# Side-chain replacements in a minibinder against the LXG domain-containing protein of Listeria booriae

Target sequence: MADTVNLQASEYNELLQTLKSIHPDIIQKLTQAVKEIRELTGSSGSFQTETVSPKIASLMDAMNHDLIQNLEKLFTDSEASIEKFTQTISNCDTAC

Starting minibinder sequence: MSKKKLAKKVLKLADKVDKAAKKSKSKKIKKTAKKLKKLTKEIVKDAFILSEFLAKNILKIVIMLLYAAAMFVSDEVASEAKELLDEVEKELH

Co-folded model of the target and the binder:
């Protein structure tokens, strides 16, 4: 009975460690993609590039400041929730 | 829309942006679109193990990135990206 509860807590802790590895990787890749597109806005050589660049530069800046930061918060909150749940399961020695 | 169905649409959109970018005279645009397609595949893979809510939020951000890139390469692909973005935004609100 207690071993079953501890096995579940171990599985959730493994999930938590996986998420702690994956979440920063997703943020890094999103941030890199934003940077790559932002750098296109500094390029010249076509009318389409010059026409759309100010709007896209503003969008990329908003993505860095608003959307990616909000995603980081969602990741942190999700990790905290799983960590708290895992501790709750570990503290319960019975099959609750 | 499920994260599985949304992920398929996002991957298709990334492919369309890359294909459209191959017609560009700009090596930088072609290289960026190819790299964006690769990043999209990796992000979708990682996001798929996450909850529906988190995965959809990540995919929304990816769609916004694909929309921005599409504006450099194709009005038609950009319009498709905008339609998908609008659909996802309604779902998340």
């Amino acid at each position: 009975m207690a071993d079953t509860v501890n096995l579940q807590a171990s599985e959730y802790n493994e999930l938590l460690q996986t998420l702690k590895s994956i979440h920063p990787d997703i943020i890094q890749k999103l941030t890199q993609a934003v940077k790559e597109i932002r750098e296109l806005t500094g390029s010249s050589g076509s009318f389409q590039t010059e026409t759309v660049s100010p709007k896209i530069a503003s969008l990329m800046d908003a993505m860095n400041h608003d959307l990616i930061q909000n995603l980081e918060k969602l990741f942190t909150d999700s990790e905290a929730s799983i960590e708290k749940f895992t501790q709750t399961i570990s503290n319960c020695d019975t099959a609750c | 829309m499920s994260k599985k169905k949304l992920a398929k649409k996002v991957l298709k959109l990334a492919d369309k942006v890359d294909k459209a970018a191959k017609k560009s005279k700009s090596k930088k645009i072609k290289k960026t679109a190819k790299k964006l397609k690769k990043l999209t595949k990796e992000i979708v893979k990682d996001a798929f193990i996450l909850s529906e809510f988190l995965a959809k939020n990540i995919l929304k951000i990816v769609i916004m990135l694909l929309y921005a890139a599409a504006m450099f390469v194709s009005d038609e692909v950009a319009s498709e990206a905008k339609e998908l973005l609008d659909e996802v935004e309604k779902e998340l609100h």

All structures and binding effects described here were inferred by computation, and none was observed experimentally.

## Trial 1: F72L

F72L, in the binder's third helix, ranked worse than the template (the best design so far, here the starting sequence). Phe72 had rested against target Leu40, Thr41, Thr49, Val52 and Ile56, whereas leucine reached only Leu40 and Ile56. The smaller side chain probably left this largely nonpolar patch underfilled.

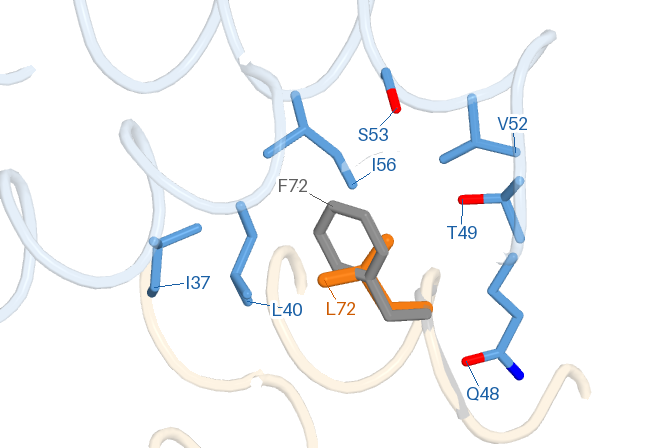
F72L with target residues including Leu40, Val52 and Ile56; in close-ups, the old side chain is gray, the new one orange and target residues blue. In every panel, a dashed line is a polar contact in that particular model; the text follows the consensus of the predictions, so the two can differ.

## Trial 2: I43Y

With I43Y in the second helix, predicted binding was far weaker. Ile43 had lain against target Lys29 and Leu30, but the variant could not be placed reliably on the target. The ring may have been too bulky, although no contacts were available to support this.

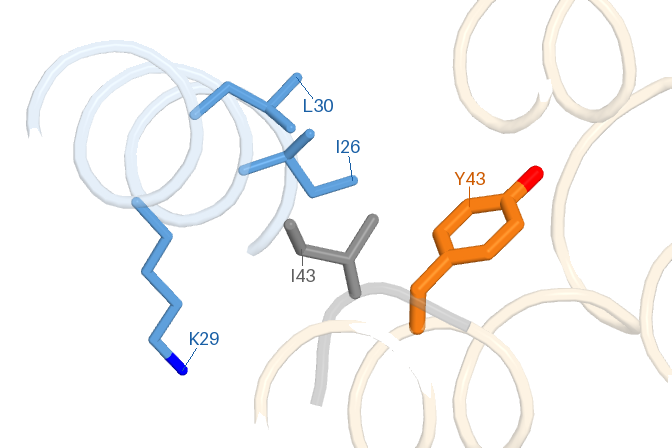
I43Y beside target Ile26, Lys29 and Leu30.

## Trial 3: I61S

The third-helix replacement I61S ranked level with the template and was not kept. Ile61 had touched target Leu30, Met63, Leu67 and Leu71; serine retained only Leu30. Meanwhile, binder Asn57 and Met64 gained contact with target Leu74 and Leu59, respectively, which may have offset the loss.

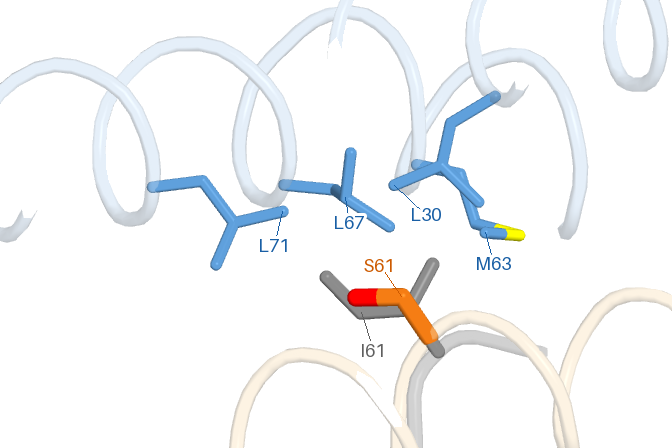
I61S among target Leu30, Met63, Leu67 and Leu71.

## Trial 4: L65I

L65I, one helical turn further along, was computed to be about neutral and was not adopted. Isoleucine preserved the leucine's contacts with target Ala33, Val34 and Met63 but lost Ile37 and Met60. Binder Leu36 now met target Ala33 and Ile37, possibly compensating for the altered branching.

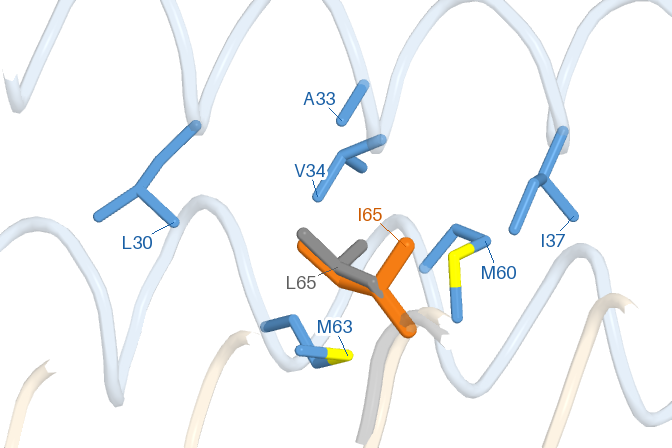
L65I near target Ala33, Val34, Ile37, Met60 and Met63.

## Trial 5: F72E

F72E underperformed the template in silico. Glutamate still reached target Leu40, Thr41 and Ile56, but missed Thr49 and Val52, which the ring had covered. Reduced coverage and a charge among nonpolar side chains were both plausible costs.

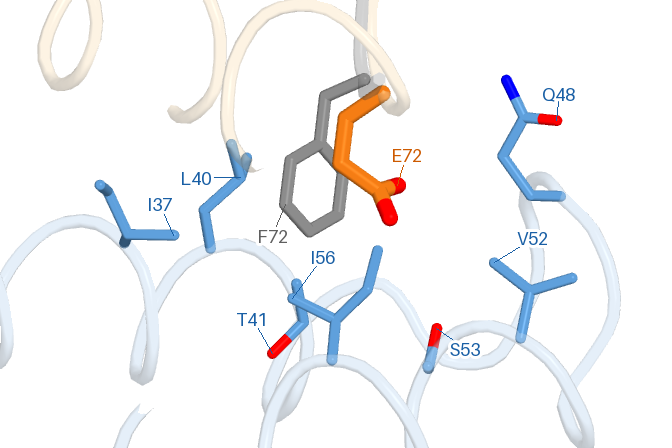
F72E with target Leu40, Thr41, Val52 and Ile56.

## Trial 6: I49P

I49P, at the end of the second helix, was computed to be unfavorable. Ile49 had leaned on target Ile22, while proline made no persistent contact with the target. Lacking a backbone amide hydrogen, proline may also have disturbed the helix.

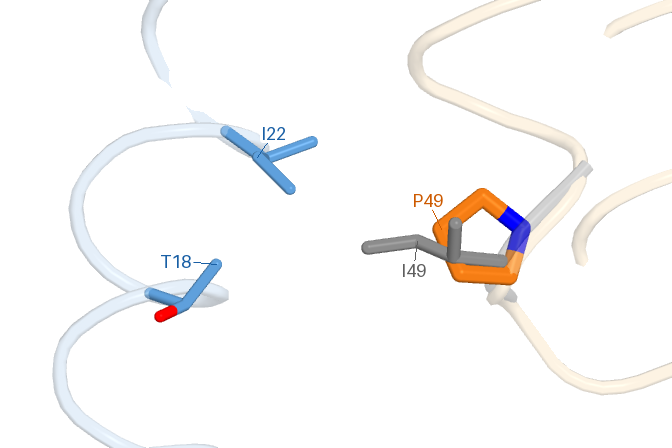
I49P next to target Thr18 and Ile22.

## Trial 7: V73L

Predicted binding weakened with V73L in the third helix. Val73 had only grazed target Gln48, and leucine found no lasting partner. Elsewhere, binder Ala68 gained target Ile37 and binder Ile61 lost target Met63. These small shifts did not clearly explain the result.

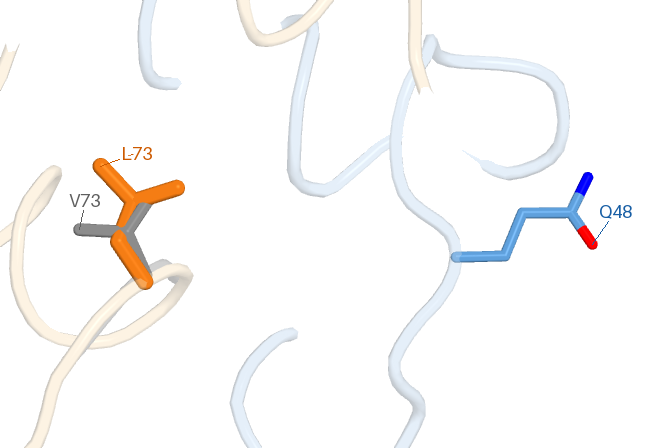
V73L near target Gln48.

## Trial 8: L50Y

L50Y, in the loop between the second and third helices, ranked worse. Leu50 had touched only target His23; tyrosine hydrogen-bonded to that residue and also reached Leu19, Ile26 and Phe75. Farther away, binder Lys28 lost its hydrogen bond to the backbone of target Glu39, and binder Thr32 left target Glu36. The ring may have shifted the binder's seating, so that richer local contact brought no net benefit.

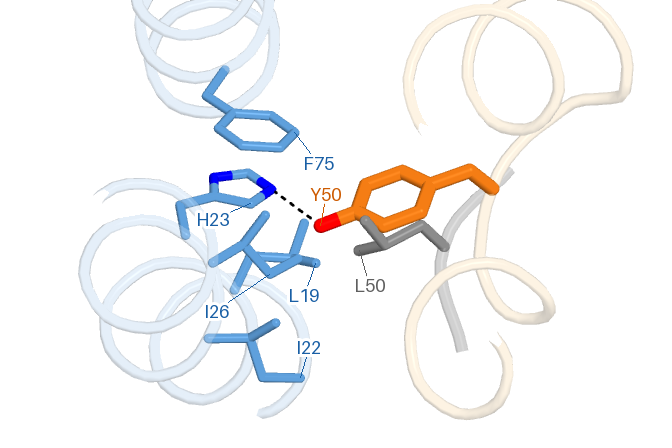
L50Y with target Leu19, His23, Ile26 and Phe75.

## Trial 9: I29S

The second-helix replacement I29S underperformed in silico. Ile29 had brushed target Leu40 and Thr49, and serine brushed only Leu40. Packing also shifted elsewhere: binder Leu36 and Ala68 gained target Ile37, while binder Ile61 lost target Met63 and Leu67, and binder Leu65 lost target Ala33. Isoleucine may therefore have mattered indirectly, by supporting the binder's helical arrangement.

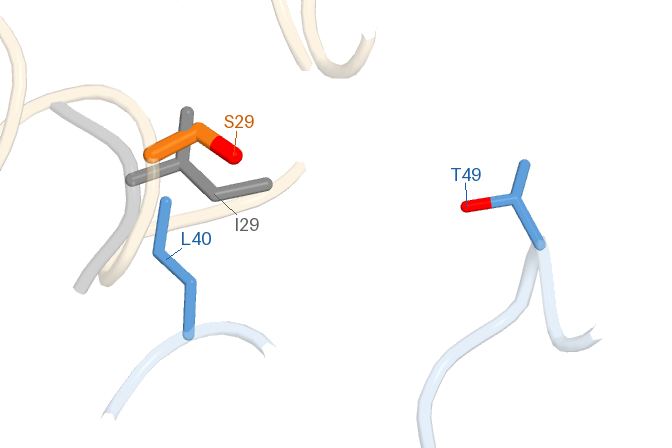
I29S beside target Leu40 and Thr49.

## Trial 10: T32I

T32I, also in the second helix, gave weaker predicted binding. Isoleucine kept the threonine's contacts with target Glu36 and Leu40 and added Ile37. However, binder Lys28 parted from target Glu39, and binder Leu39 from target Ala33, suggesting that the added bulk nudged the helix in this template.

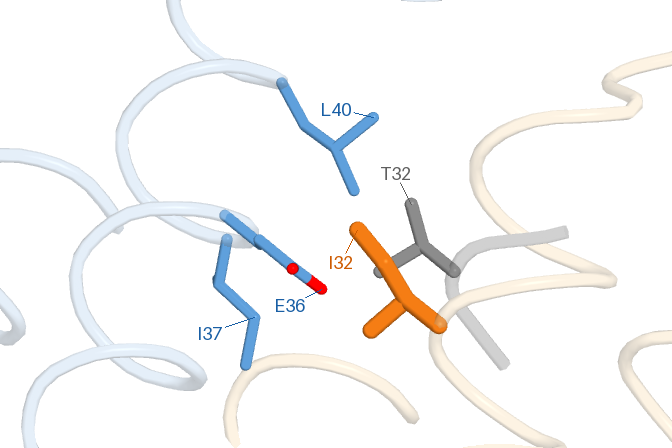
T32I with target Glu36, Ile37 and Leu40.

## Trial 11: F72R

F72R was computed to be unfavorable. Of the phenylalanine's partners, arginine retained only target Leu40 and Ile56. Leucine, glutamate and arginine had all lost target Thr49 and Val52, so the simplest shared explanation was the missing reach of the aromatic ring, whatever the charge.

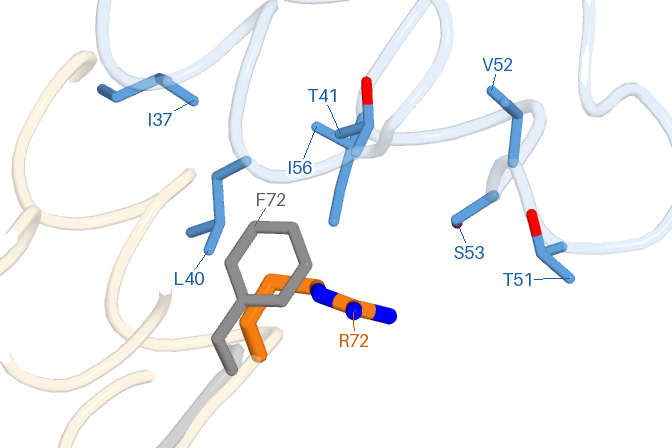
F72R with target Leu40, Thr41, Val52 and Ile56.

## Trial 12: D46Y

D46Y, in the second helix, outperformed the template in silico and replaced it. Asp46 had touched target Ile22 and Ile26 and formed a salt bridge with Lys29, but it also sat close to the like-charged target Asp25. Tyrosine kept both isoleucine contacts and lay against Asp25, forming a hydrogen bond with it. Trading repulsion for a hydrogen bond, with a ring suited to the nonpolar neighbors, apparently outweighed the lost salt bridge.

Binder Ile29, Leu36 and Ile43 also gained target Leu40, Ile37 and Ile26, respectively. The link from binder Lys28 to target Glu39 disappeared here too, so its loss alone was unlikely to explain the earlier declines.

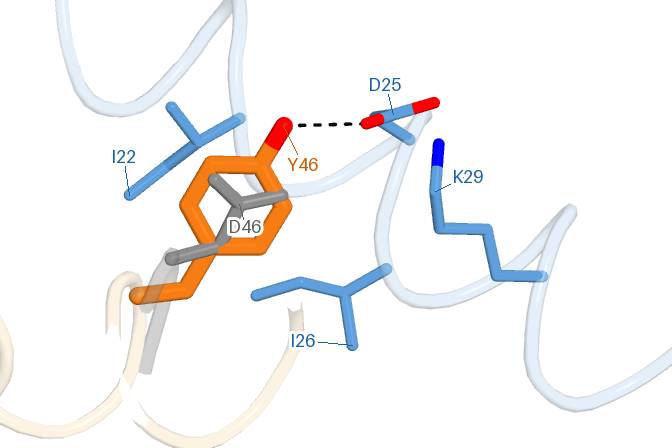
D46Y with target Ile22, Asp25, Ile26 and Lys29.

## Trial 13: I61A

Added to the Tyr46 template, I61A ranked better and was carried forward. Alanine kept the isoleucine's contacts with target Leu30 and Leu67 but gave up Leu71, while binder Asn57 and Lys60 gained target Leu74 and Leu67, respectively. A small side chain may have let the third helix settle closer. Serine's neutral result was compatible with this, since its hydroxyl would suit the nonpolar surroundings less well, although it had been tested on a different template.

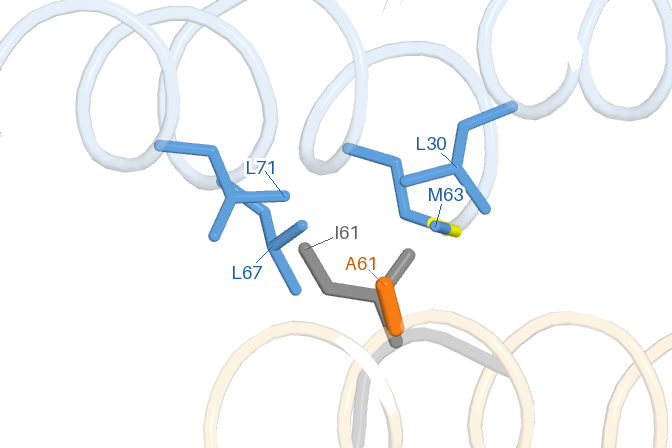
I61A among target Leu30, Met63, Leu67 and Leu71.

## Trial 14: Y67D

Y67D, in the third helix, weakened predicted binding relative to the template carrying Tyr46 and Ala61. Binder Tyr67 had hydrogen-bonded to target Lys55 and rested on Leu59. Aspartate scarcely reached Leu59 and formed no salt bridge with Lys55, probably because it was too short to exploit the complementary charge.

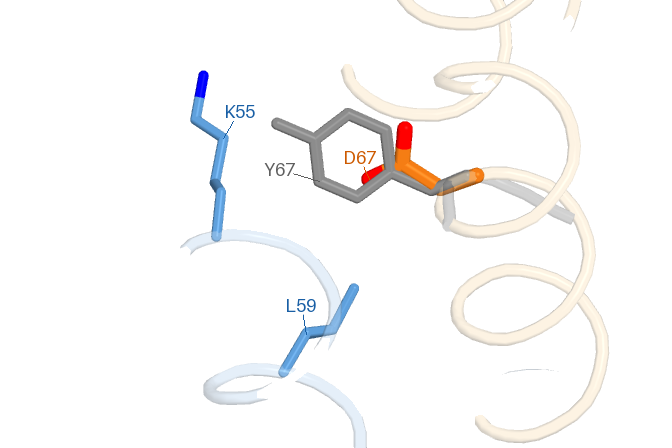
Y67D near target Lys55 and Leu59.

## Trial 15: L36Y

The second-helix replacement L36Y ranked far worse. Leu36 had contacted target Ile37; tyrosine kept this contact, met target Ala33 and hydrogen-bonded to its backbone. Target Ile37 lost binder Leu65 and met binder Phe72 instead. The ring may have crowded the central packing, though the contacts did not fully account for so large a decline.

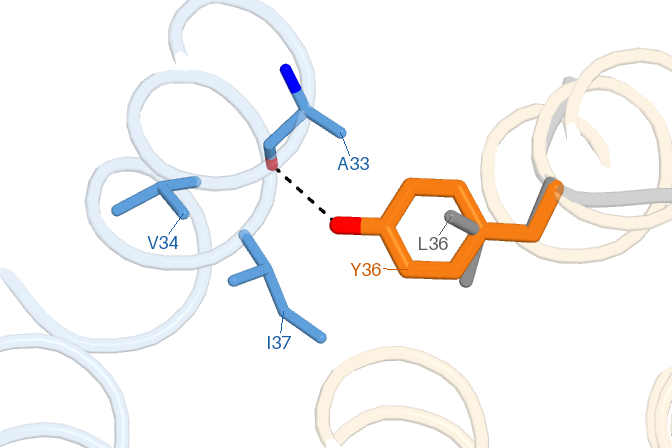
L36Y with target Ala33, Val34 and Ile37.

## Trial 16: T32I

On the template carrying Tyr46 and Ala61, T32I left predicted binding about unchanged and was not kept. Threonine now touched only target Leu40, and isoleucine added Glu36 without the losses seen in trial 10. The effect of this replacement thus seemed to depend on the surrounding design.

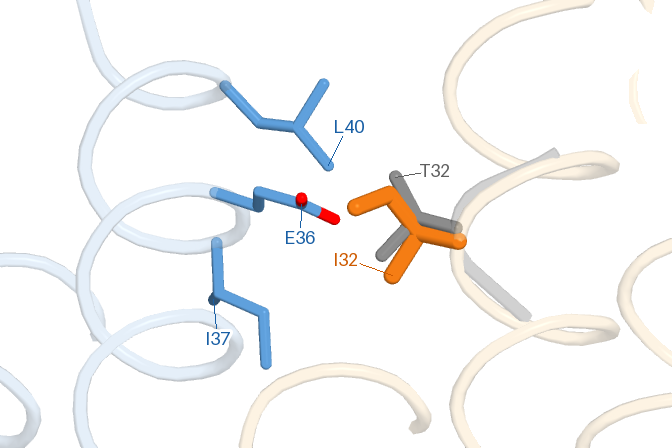
T32I beside target Glu36, Ile37 and Leu40.

## Trial 17: K35R

K35R, in the second helix, performed on a par with the template in silico and was not adopted. Arginine preserved the lysine's salt bridge with target Glu36, and binder Thr32 gained a hydrogen bond to the same glutamate. Either positive side chain appeared adequate.

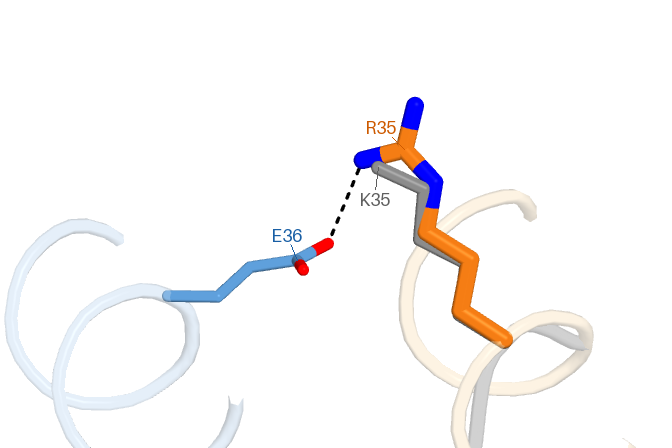
K35R next to target Glu36.

## Final design and target preferences

The best design, from trial 13, combined D46Y and I61A and ranked far better than the starting sequence, with a confidently predicted interface.

Final minibinder sequence: MSKKKLAKKVLKLADKVDKAAKKSKSKKIKKTAKKLKKLTKEIVKYAFILSEFLAKNILKAVIMLLYAAAMFVSDEVASEAKELLDEVEKELH

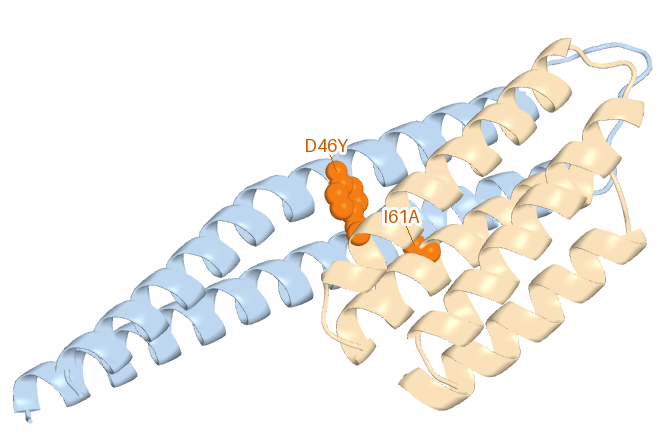
The final complex, with the target pale blue, the binder pale orange and the side chains that differ from the start shown as orange spheres.

The predictions favored a mostly nonpolar face formed by the binder's second and third helices. Binder Phe53, Leu54, Ile58 and Met64, none of which was varied, covered target residues including Met63, Leu67, Leu71, Leu74 and Phe75. Binder position 65 accepted leucine or isoleucine against target Ala33 and Val34, while position 61 did best with a small nonpolar side chain facing target Leu30 and Leu67.

Aromatic residues were favored at particular binder sites: phenylalanine at 72 over target Leu40 and Ile56, tyrosine at 46 by target Asp25 and Ile26, and tyrosine at 67 by target Lys55 and Leu59. Lysine or arginine at binder position 35 complemented target Glu36.

The predictions argued against tyrosine at binder positions 36 and 43 above all, and also at 50. They favored keeping isoleucine at 29 and 49 and valine at 73, and avoiding aspartate at 46 or 67 and smaller or charged residues at 72. Added contacts alone were a poor guide, since the modelled outcome seemed to depend on whether the neighboring packing could accommodate them.